The target was a thiamine phosphate synthase/TenI domain-containing protein from Eubacteriales.

Target sequence: MLICVTHRLLCPDDFSARLERIAAQHPYAIVLREKDLSESEYEALARDCLAICKRYHVPLNVNTHIEVARRIGCGGVHLPFHLLMQYKDELEDFTRVGVSLHSPEEAAQLAGTPATYVQAGHVFPTDCKAGVPPRGLSFLRNVCQATSLPVFGIGGITAARYPAVRKTGAAGACVMSGLMTCQNMEETMRPFL

Starting minibinder sequence: MSAEYRRIVLEAILRILQRARGDFDAEEREELERRVRRLLNNQDDDDDDAFQEVLEFFEMLYF

Predicted complex (target, then binder):
């Protein structure tokens, strides 16, 4: 299964038209990240994105802006682990609650929370700092063993690497740059669907 | 990927790194900028693998 993570500024073409091409392939969800926007700018974009996603019956998840999700009638949010734990008793109105985490220990704490899926990263880090061990596929396997929730790996997951990701027990992958920059959306998304 | 499309994406990465400078580790940002500028100055078609490595590096820093 595939989660699209957005980054509109990376797109070489019209973002709304690109988002429509992504939604037409029916990913598991689209996470509207867009960290550079003010809350009001984010809300305006999220309303437009929600309309596109509803037309294709694709879930949209709002990133971090819990009150924006409520105001626009979006049924899903995606949160870093610390915000999930802070707001865990205040999220029952959402049908989808994604969580970003970086350890099996955090995954083990998800029982009894409103979390519905996990984003675990990084799976394939670049070796830009010598002496730092890569997290790799063993990390992803350990996260999958620590929770019963569907786990989506993030970081360096290409079509060639995706079979190895699935062998860990992961339900799928999160992809950002490949979907924001590709020329053929159907061909690019097919290996992950 | 066409060389023009690759150039557009590489230039977009530089703009993002410049606008959000404080959101990234300085050493990692500088290394990524160095790789991006190298690819922009050398538009060899054999650099498709290097381009994909830049995208993966950017994705790592962004998350």

All structures and effects on binding were computed rather than measured.

## Trial 1: R19→K

The R19→K variant was predicted to bind about as strongly as the starting design, which remained the reference. In helix 1 of the binder, arginine had only grazed target L9, and lysine made no persistent contact. The change preserved the charge and apparently sacrificed little.

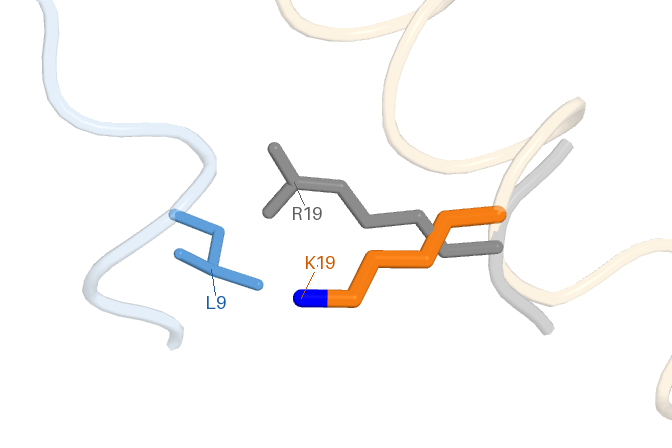
R19→K near target L9, with the old side chain in gray, the new one in orange and target residues in blue. Here and below, any dashes link polar atoms that lie close in one sampled model; only those that persist from model to model count as bonds in the text.

## Trial 2: Y5→Q + I8→S

The Y5→Q + I8→S variant was expected to bind less avidly than the reference and was discarded. Binder Y5 had rested against target P12, T181 and Q183, hydrogen-bonding to R18 and the backbone of T181 and C182. Glutamine touched P12 and hydrogen-bonded to Q183, while serine lost the P12 contact of binder I8. Either polar replacement may have weakened the nonpolar packing of helix 1.

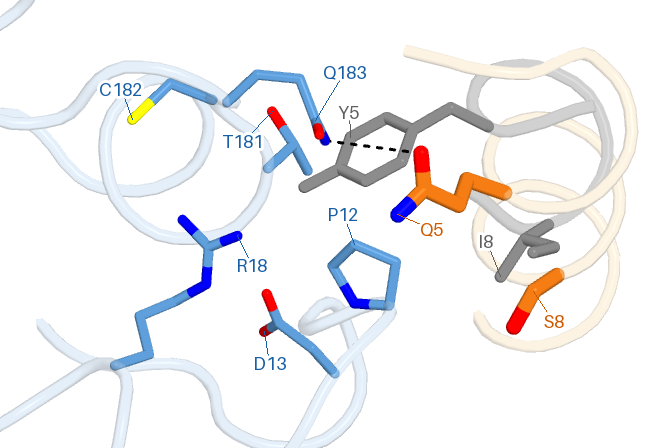
Y5→Q + I8→S with target P12, R18, T181, C182 and Q183.

## Trial 3: E56→N + Y62→W

Judged against the reference, E56→N + Y62→W improved predicted binding, and both helix 3 changes were carried forward. Asparagine traded a salt bridge with target R161 for hydrogen bonds to the backbone of F124 and G156. Tryptophan kept tyrosine's packing against target H7 and M176, added a hydrogen bond to H7, and shifted its backbone hydrogen bond from R33 to K35. The two contributions could not be separated.

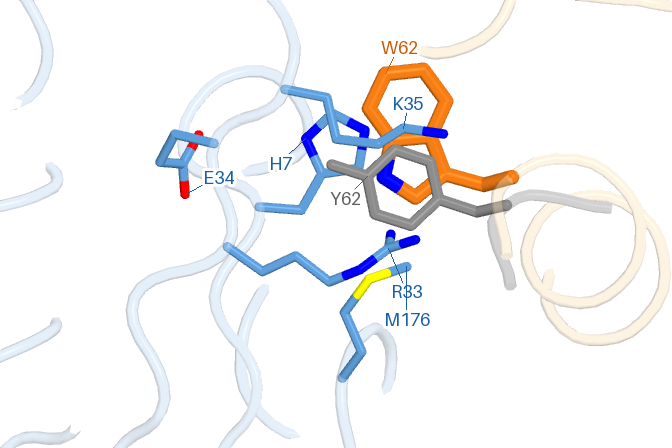
Y62→W with target H7, R33, K35 and M176.

## Trial 4: I16→L

The I16→L variant bound less strongly than the reference in the prediction and was dropped. In helix 1, isoleucine had reached target H7, L9 and L10, whereas leucine missed L10. The two are equal in size, so the branching of isoleucine probably suited this surface better.

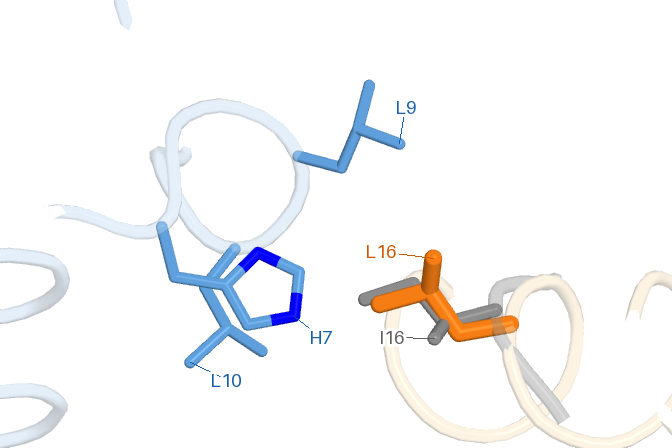
I16→L with target H7, L9 and L10.

## Trial 5: W62→T

The W62→T variant was expected to bind more avidly and became the reference. Threonine gave up the contacts with target H7 and K35, kept M176 and restored the backbone hydrogen bond to R33. Elsewhere, binder Y5 regained its bond to the target C182 backbone. A large ring thus appeared unnecessary at position 62.

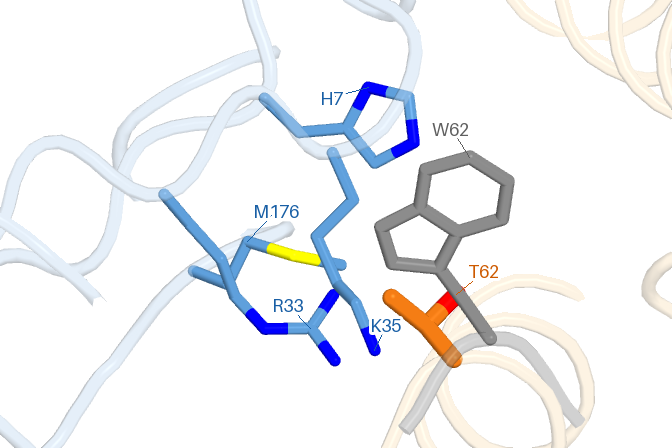
W62→T with target H7, R33, K35 and M176.

## Trial 6: V9→Y + E53→K

Relative to the reference, V9→Y + E53→K greatly diminished predicted binding, and neither was kept. Tyrosine still lay against target P12 and T181 and hydrogen-bonded to the T181 backbone, but binder Y5 lost its contacts with P12, R18 and the C182 backbone. The bulky ring may have crowded its neighbor. In helix 3, K53 lost glutamate's marginal contacts with target T126 and R161, and repulsion from R161 could also have contributed.

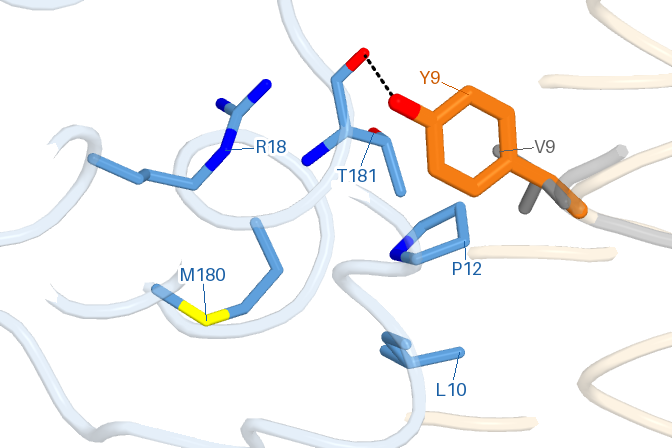
V9→Y with target L10, P12, R18 and T181.

## Trial 7: M1→K + I13→E

The M1→K + I13→E variant was predicted to bind far less strongly than the reference and was discarded. It could not be placed reliably on the target, so its contacts were unknown. The binder's terminal M1 had only brushed target T181 and Q183, whereas I13 had packed against L10. A charge facing that leucine was a plausible cause, though it was not tested alone.

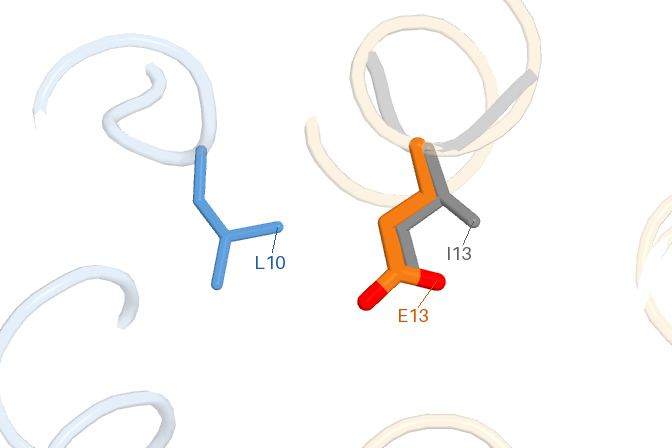
I13→E near target L10, with the variant laid onto the earlier design's pose.

## Trial 8: R19→K

Retested in the current reference, R19→K was again expected to bind about equally well and was not kept. Arginine had no lasting contact here, and lysine only skimmed target D36. Binder Y5 lost its hydrogen bonds to target R18 and C182 without evident cost, suggesting that they were dispensable.

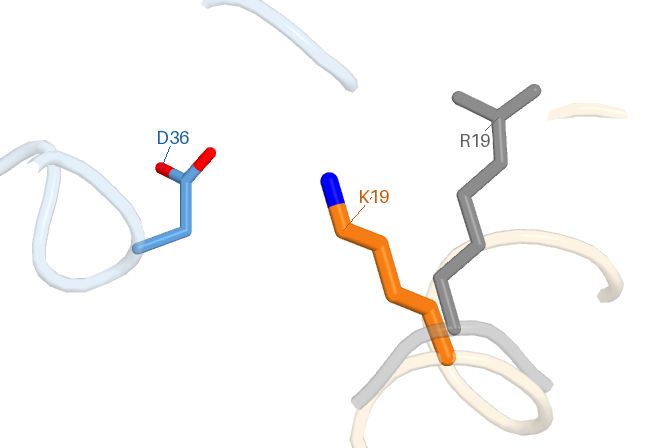
R19→K near target D36.

## Trial 9: D23→K

Compared with the reference, D23→K left predicted binding essentially unchanged and was not adopted. Aspartate made no persistent contact from helix 1, and lysine only grazed target K35. The position was probably too peripheral for a charge reversal to matter.

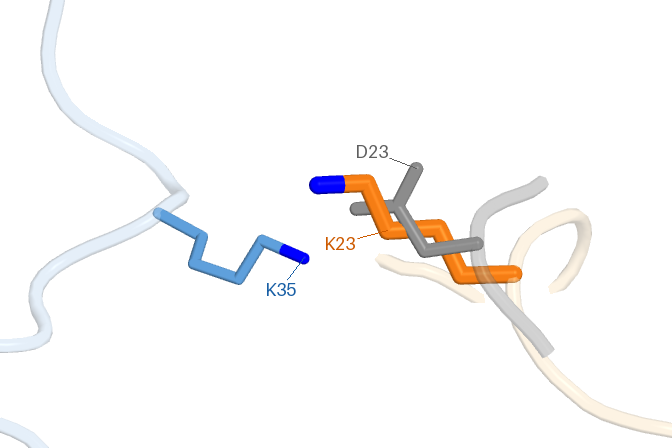
D23→K near target K35.

## Trial 10: F58→T + T62→Q

Modelled binding of the F58→T + T62→Q variant was weaker than that of the reference, which was retained. In helix 3, F58 had covered target H7, L10 and M176, but threonine reached only L10. Q62 kept the backbone hydrogen bond to target R33 and lost M176. Binder E59 and M60 also lost hydrogen bonds to target S177 and H122, respectively, suggesting a looser fit along the helix.

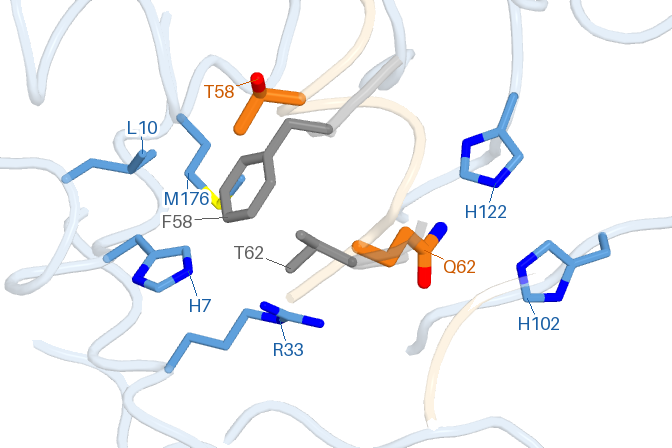
F58→T + T62→Q with target H7, L10, R33, H122 and M176.

## Trial 11: V9→I

The V9→I variant was expected to bind more avidly and became the reference. Both side chains packed against target P12 and T181, so no new partner explained the gain. The extra carbon of isoleucine may have filled this nonpolar space more completely.

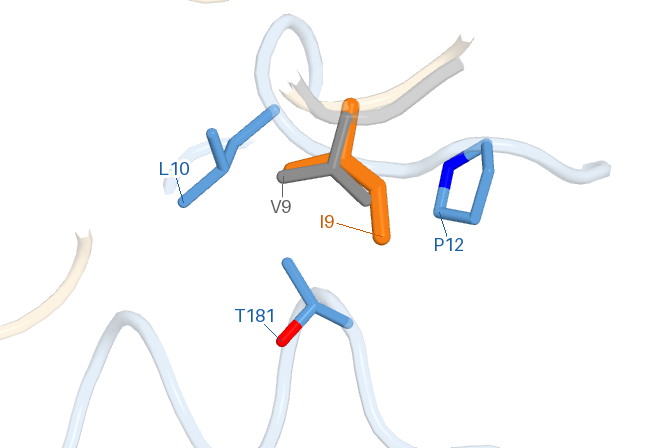
V9→I with target L10, P12 and T181.

## Trial 12: N56→E

Against the reference, the reversion N56→E made little difference to predicted binding, and asparagine stayed. Glutamate exchanged packing against target G156 for the original salt bridge with R161. Either interaction apparently served equally well in this background.

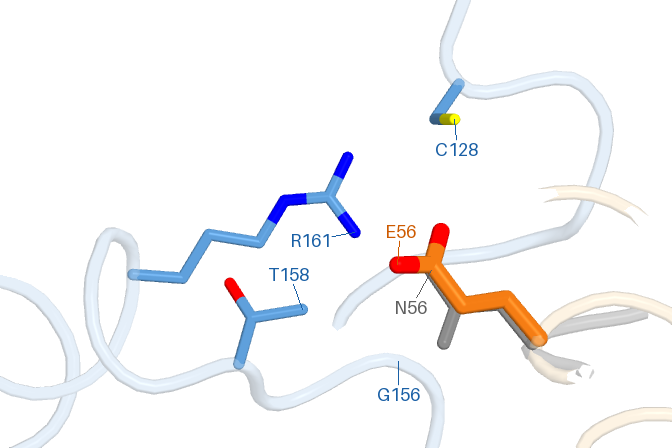
N56→E with target G156, T158 and R161.

## Trial 13: F57→H

The F57→H variant was computed to bind about as strongly as the reference and was not kept. Both rings rested on target T126 from helix 3, suggesting that this contact tolerated a smaller, more polar aromatic residue.

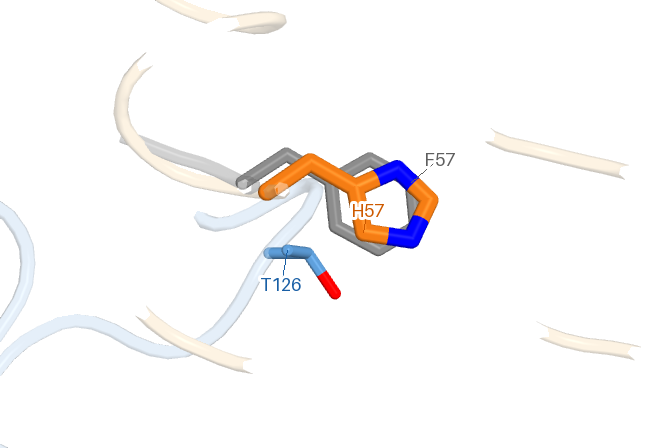
F57→H with target T126.

## Trial 14: F58→I

The F58→I variant was expected to bind about as well as the reference, and phenylalanine stayed. Like threonine earlier, isoleucine kept target L10 but lost H7 and M176, so those losses alone did not explain trial 10. Binder I16 gained contact with L10, which may have compensated. A nonpolar side chain seemed sufficient at position 58.

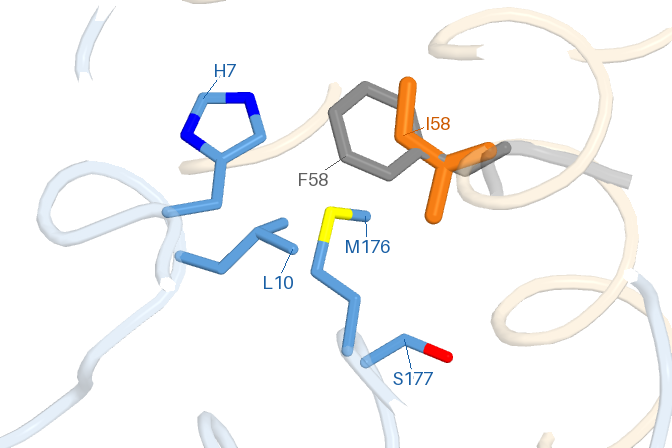
F58→I with target H7, L10 and M176.

## Trial 15: A20→M + Q43→I

Judged against the reference, A20→M + Q43→I improved predicted binding, and both were carried forward. Methionine reached from helix 1 to target D36, which alanine had not steadily touched, and binder I16 regained L10. Loop position 43 had no persistent target contact before or after. The added packing may have helped, but an indirect effect of I43 could not be excluded.

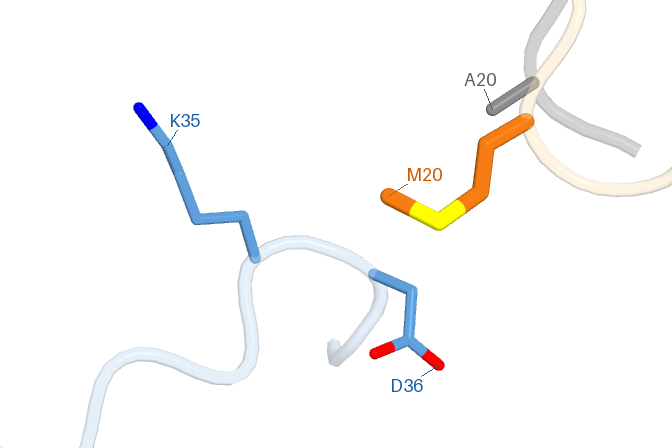
A20→M with target K35 and D36.

## Trial 16: E31→D

The E31→D variant was predicted to bind about as strongly as the reference and was not adopted. Shortening this helix 2 side chain preserved its charge and merely moved a faint contact from target K129 to C128.

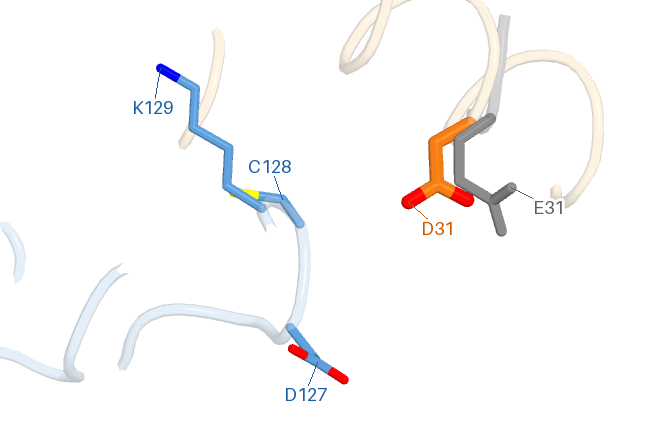
E31→D with target D127, C128 and K129.

## Trial 17: I9→L + E28→D

The I9→L + E28→D variant was expected to bind about as well as the reference, which was retained. Leucine kept the packing against target P12 and T181, consistent with a site suited to medium-sized aliphatic residues. In helix 2, D28 lost only fleeting contacts with target K129 and V132. Binder Y5 again shed its hydrogen bonds to R18 and C182 without a net penalty.

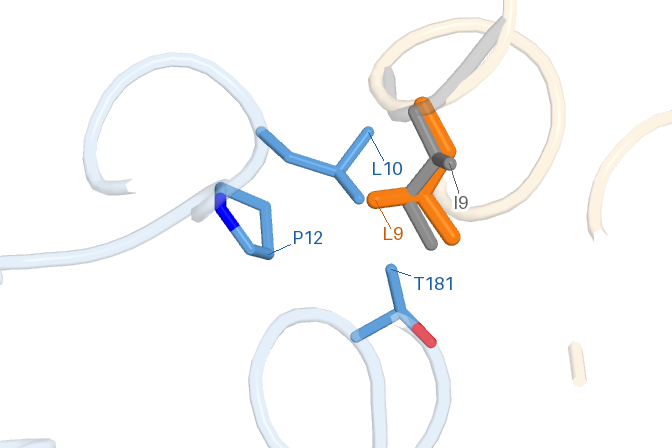
I9→L with target L10, P12 and T181.

## Trial 18: E28→L + T62→E

Relative to the reference, E28→L + T62→E produced no clear change in predicted binding, and neither was kept. L28 packed against target C128. E62 retained the backbone hydrogen bond to target R33 and added a salt bridge to it, a hydrogen bond to H7 and packing against H7 and M176. These gains may have been offset by the cost of removing water from a carboxylate.

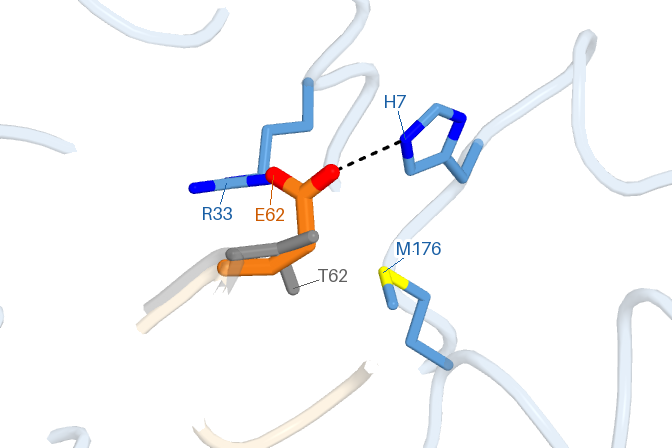
T62→E with target H7, R33 and M176.

## Final design and target preferences

The best design came from trial 15 and differed from the start by V9→I + A20→M + Q43→I + E56→N + Y62→T. It was predicted to bind far more strongly, with a confidently modelled interface.

Final sequence: MSAEYRRIILEAILRILQRMRGDFDAEEREELERRVRRLLNNIDDDDDDAFQEVLNFFEMLTF

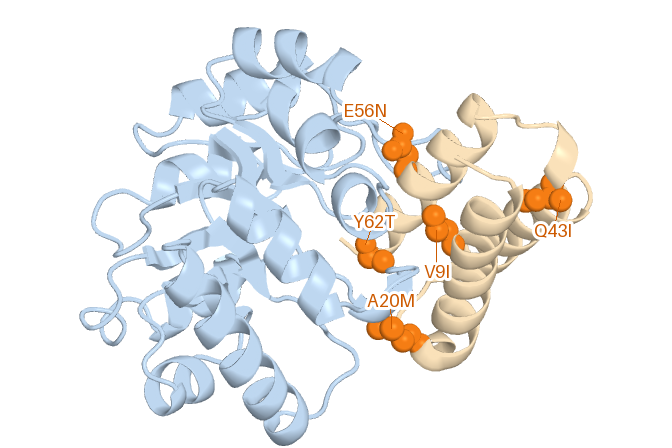
The final complex, with the target in pale blue, the binder in pale orange and side chains that differ from the start as orange spheres.

Binder helices 1 and 3 carried the interface. In helix 1, the predictions favored a nonpolar face against target L9, L10, P12 and T181: tyrosine at 5, isoleucine at 8, 13 and 16, and isoleucine or possibly leucine at 9. Methionine at 20, beside target D36, was favored together with I43.

In helix 3, the predictions favored phenylalanine or isoleucine at 58 against target L10, and threonine over tryptophan at 62, where the backbone bonded to target R33. Position 56 accepted asparagine or glutamate, and 57 either ring tested. Binder E59, M60 and F63 were never varied, but in the model they engaged target G156 and S177, H122, and the patch formed by V5, R33, I154 and M176, respectively.

The predictions disfavored leucine at 16. On the evidence of paired changes only, they also argued against polar or charged replacements at 5, 8, 13 and 58, and against tyrosine at 9 or lysine at 53. Changes at peripheral positions 19, 23, 28 and 31 made little difference, and additional polar contacts did not by themselves ensure stronger predicted binding.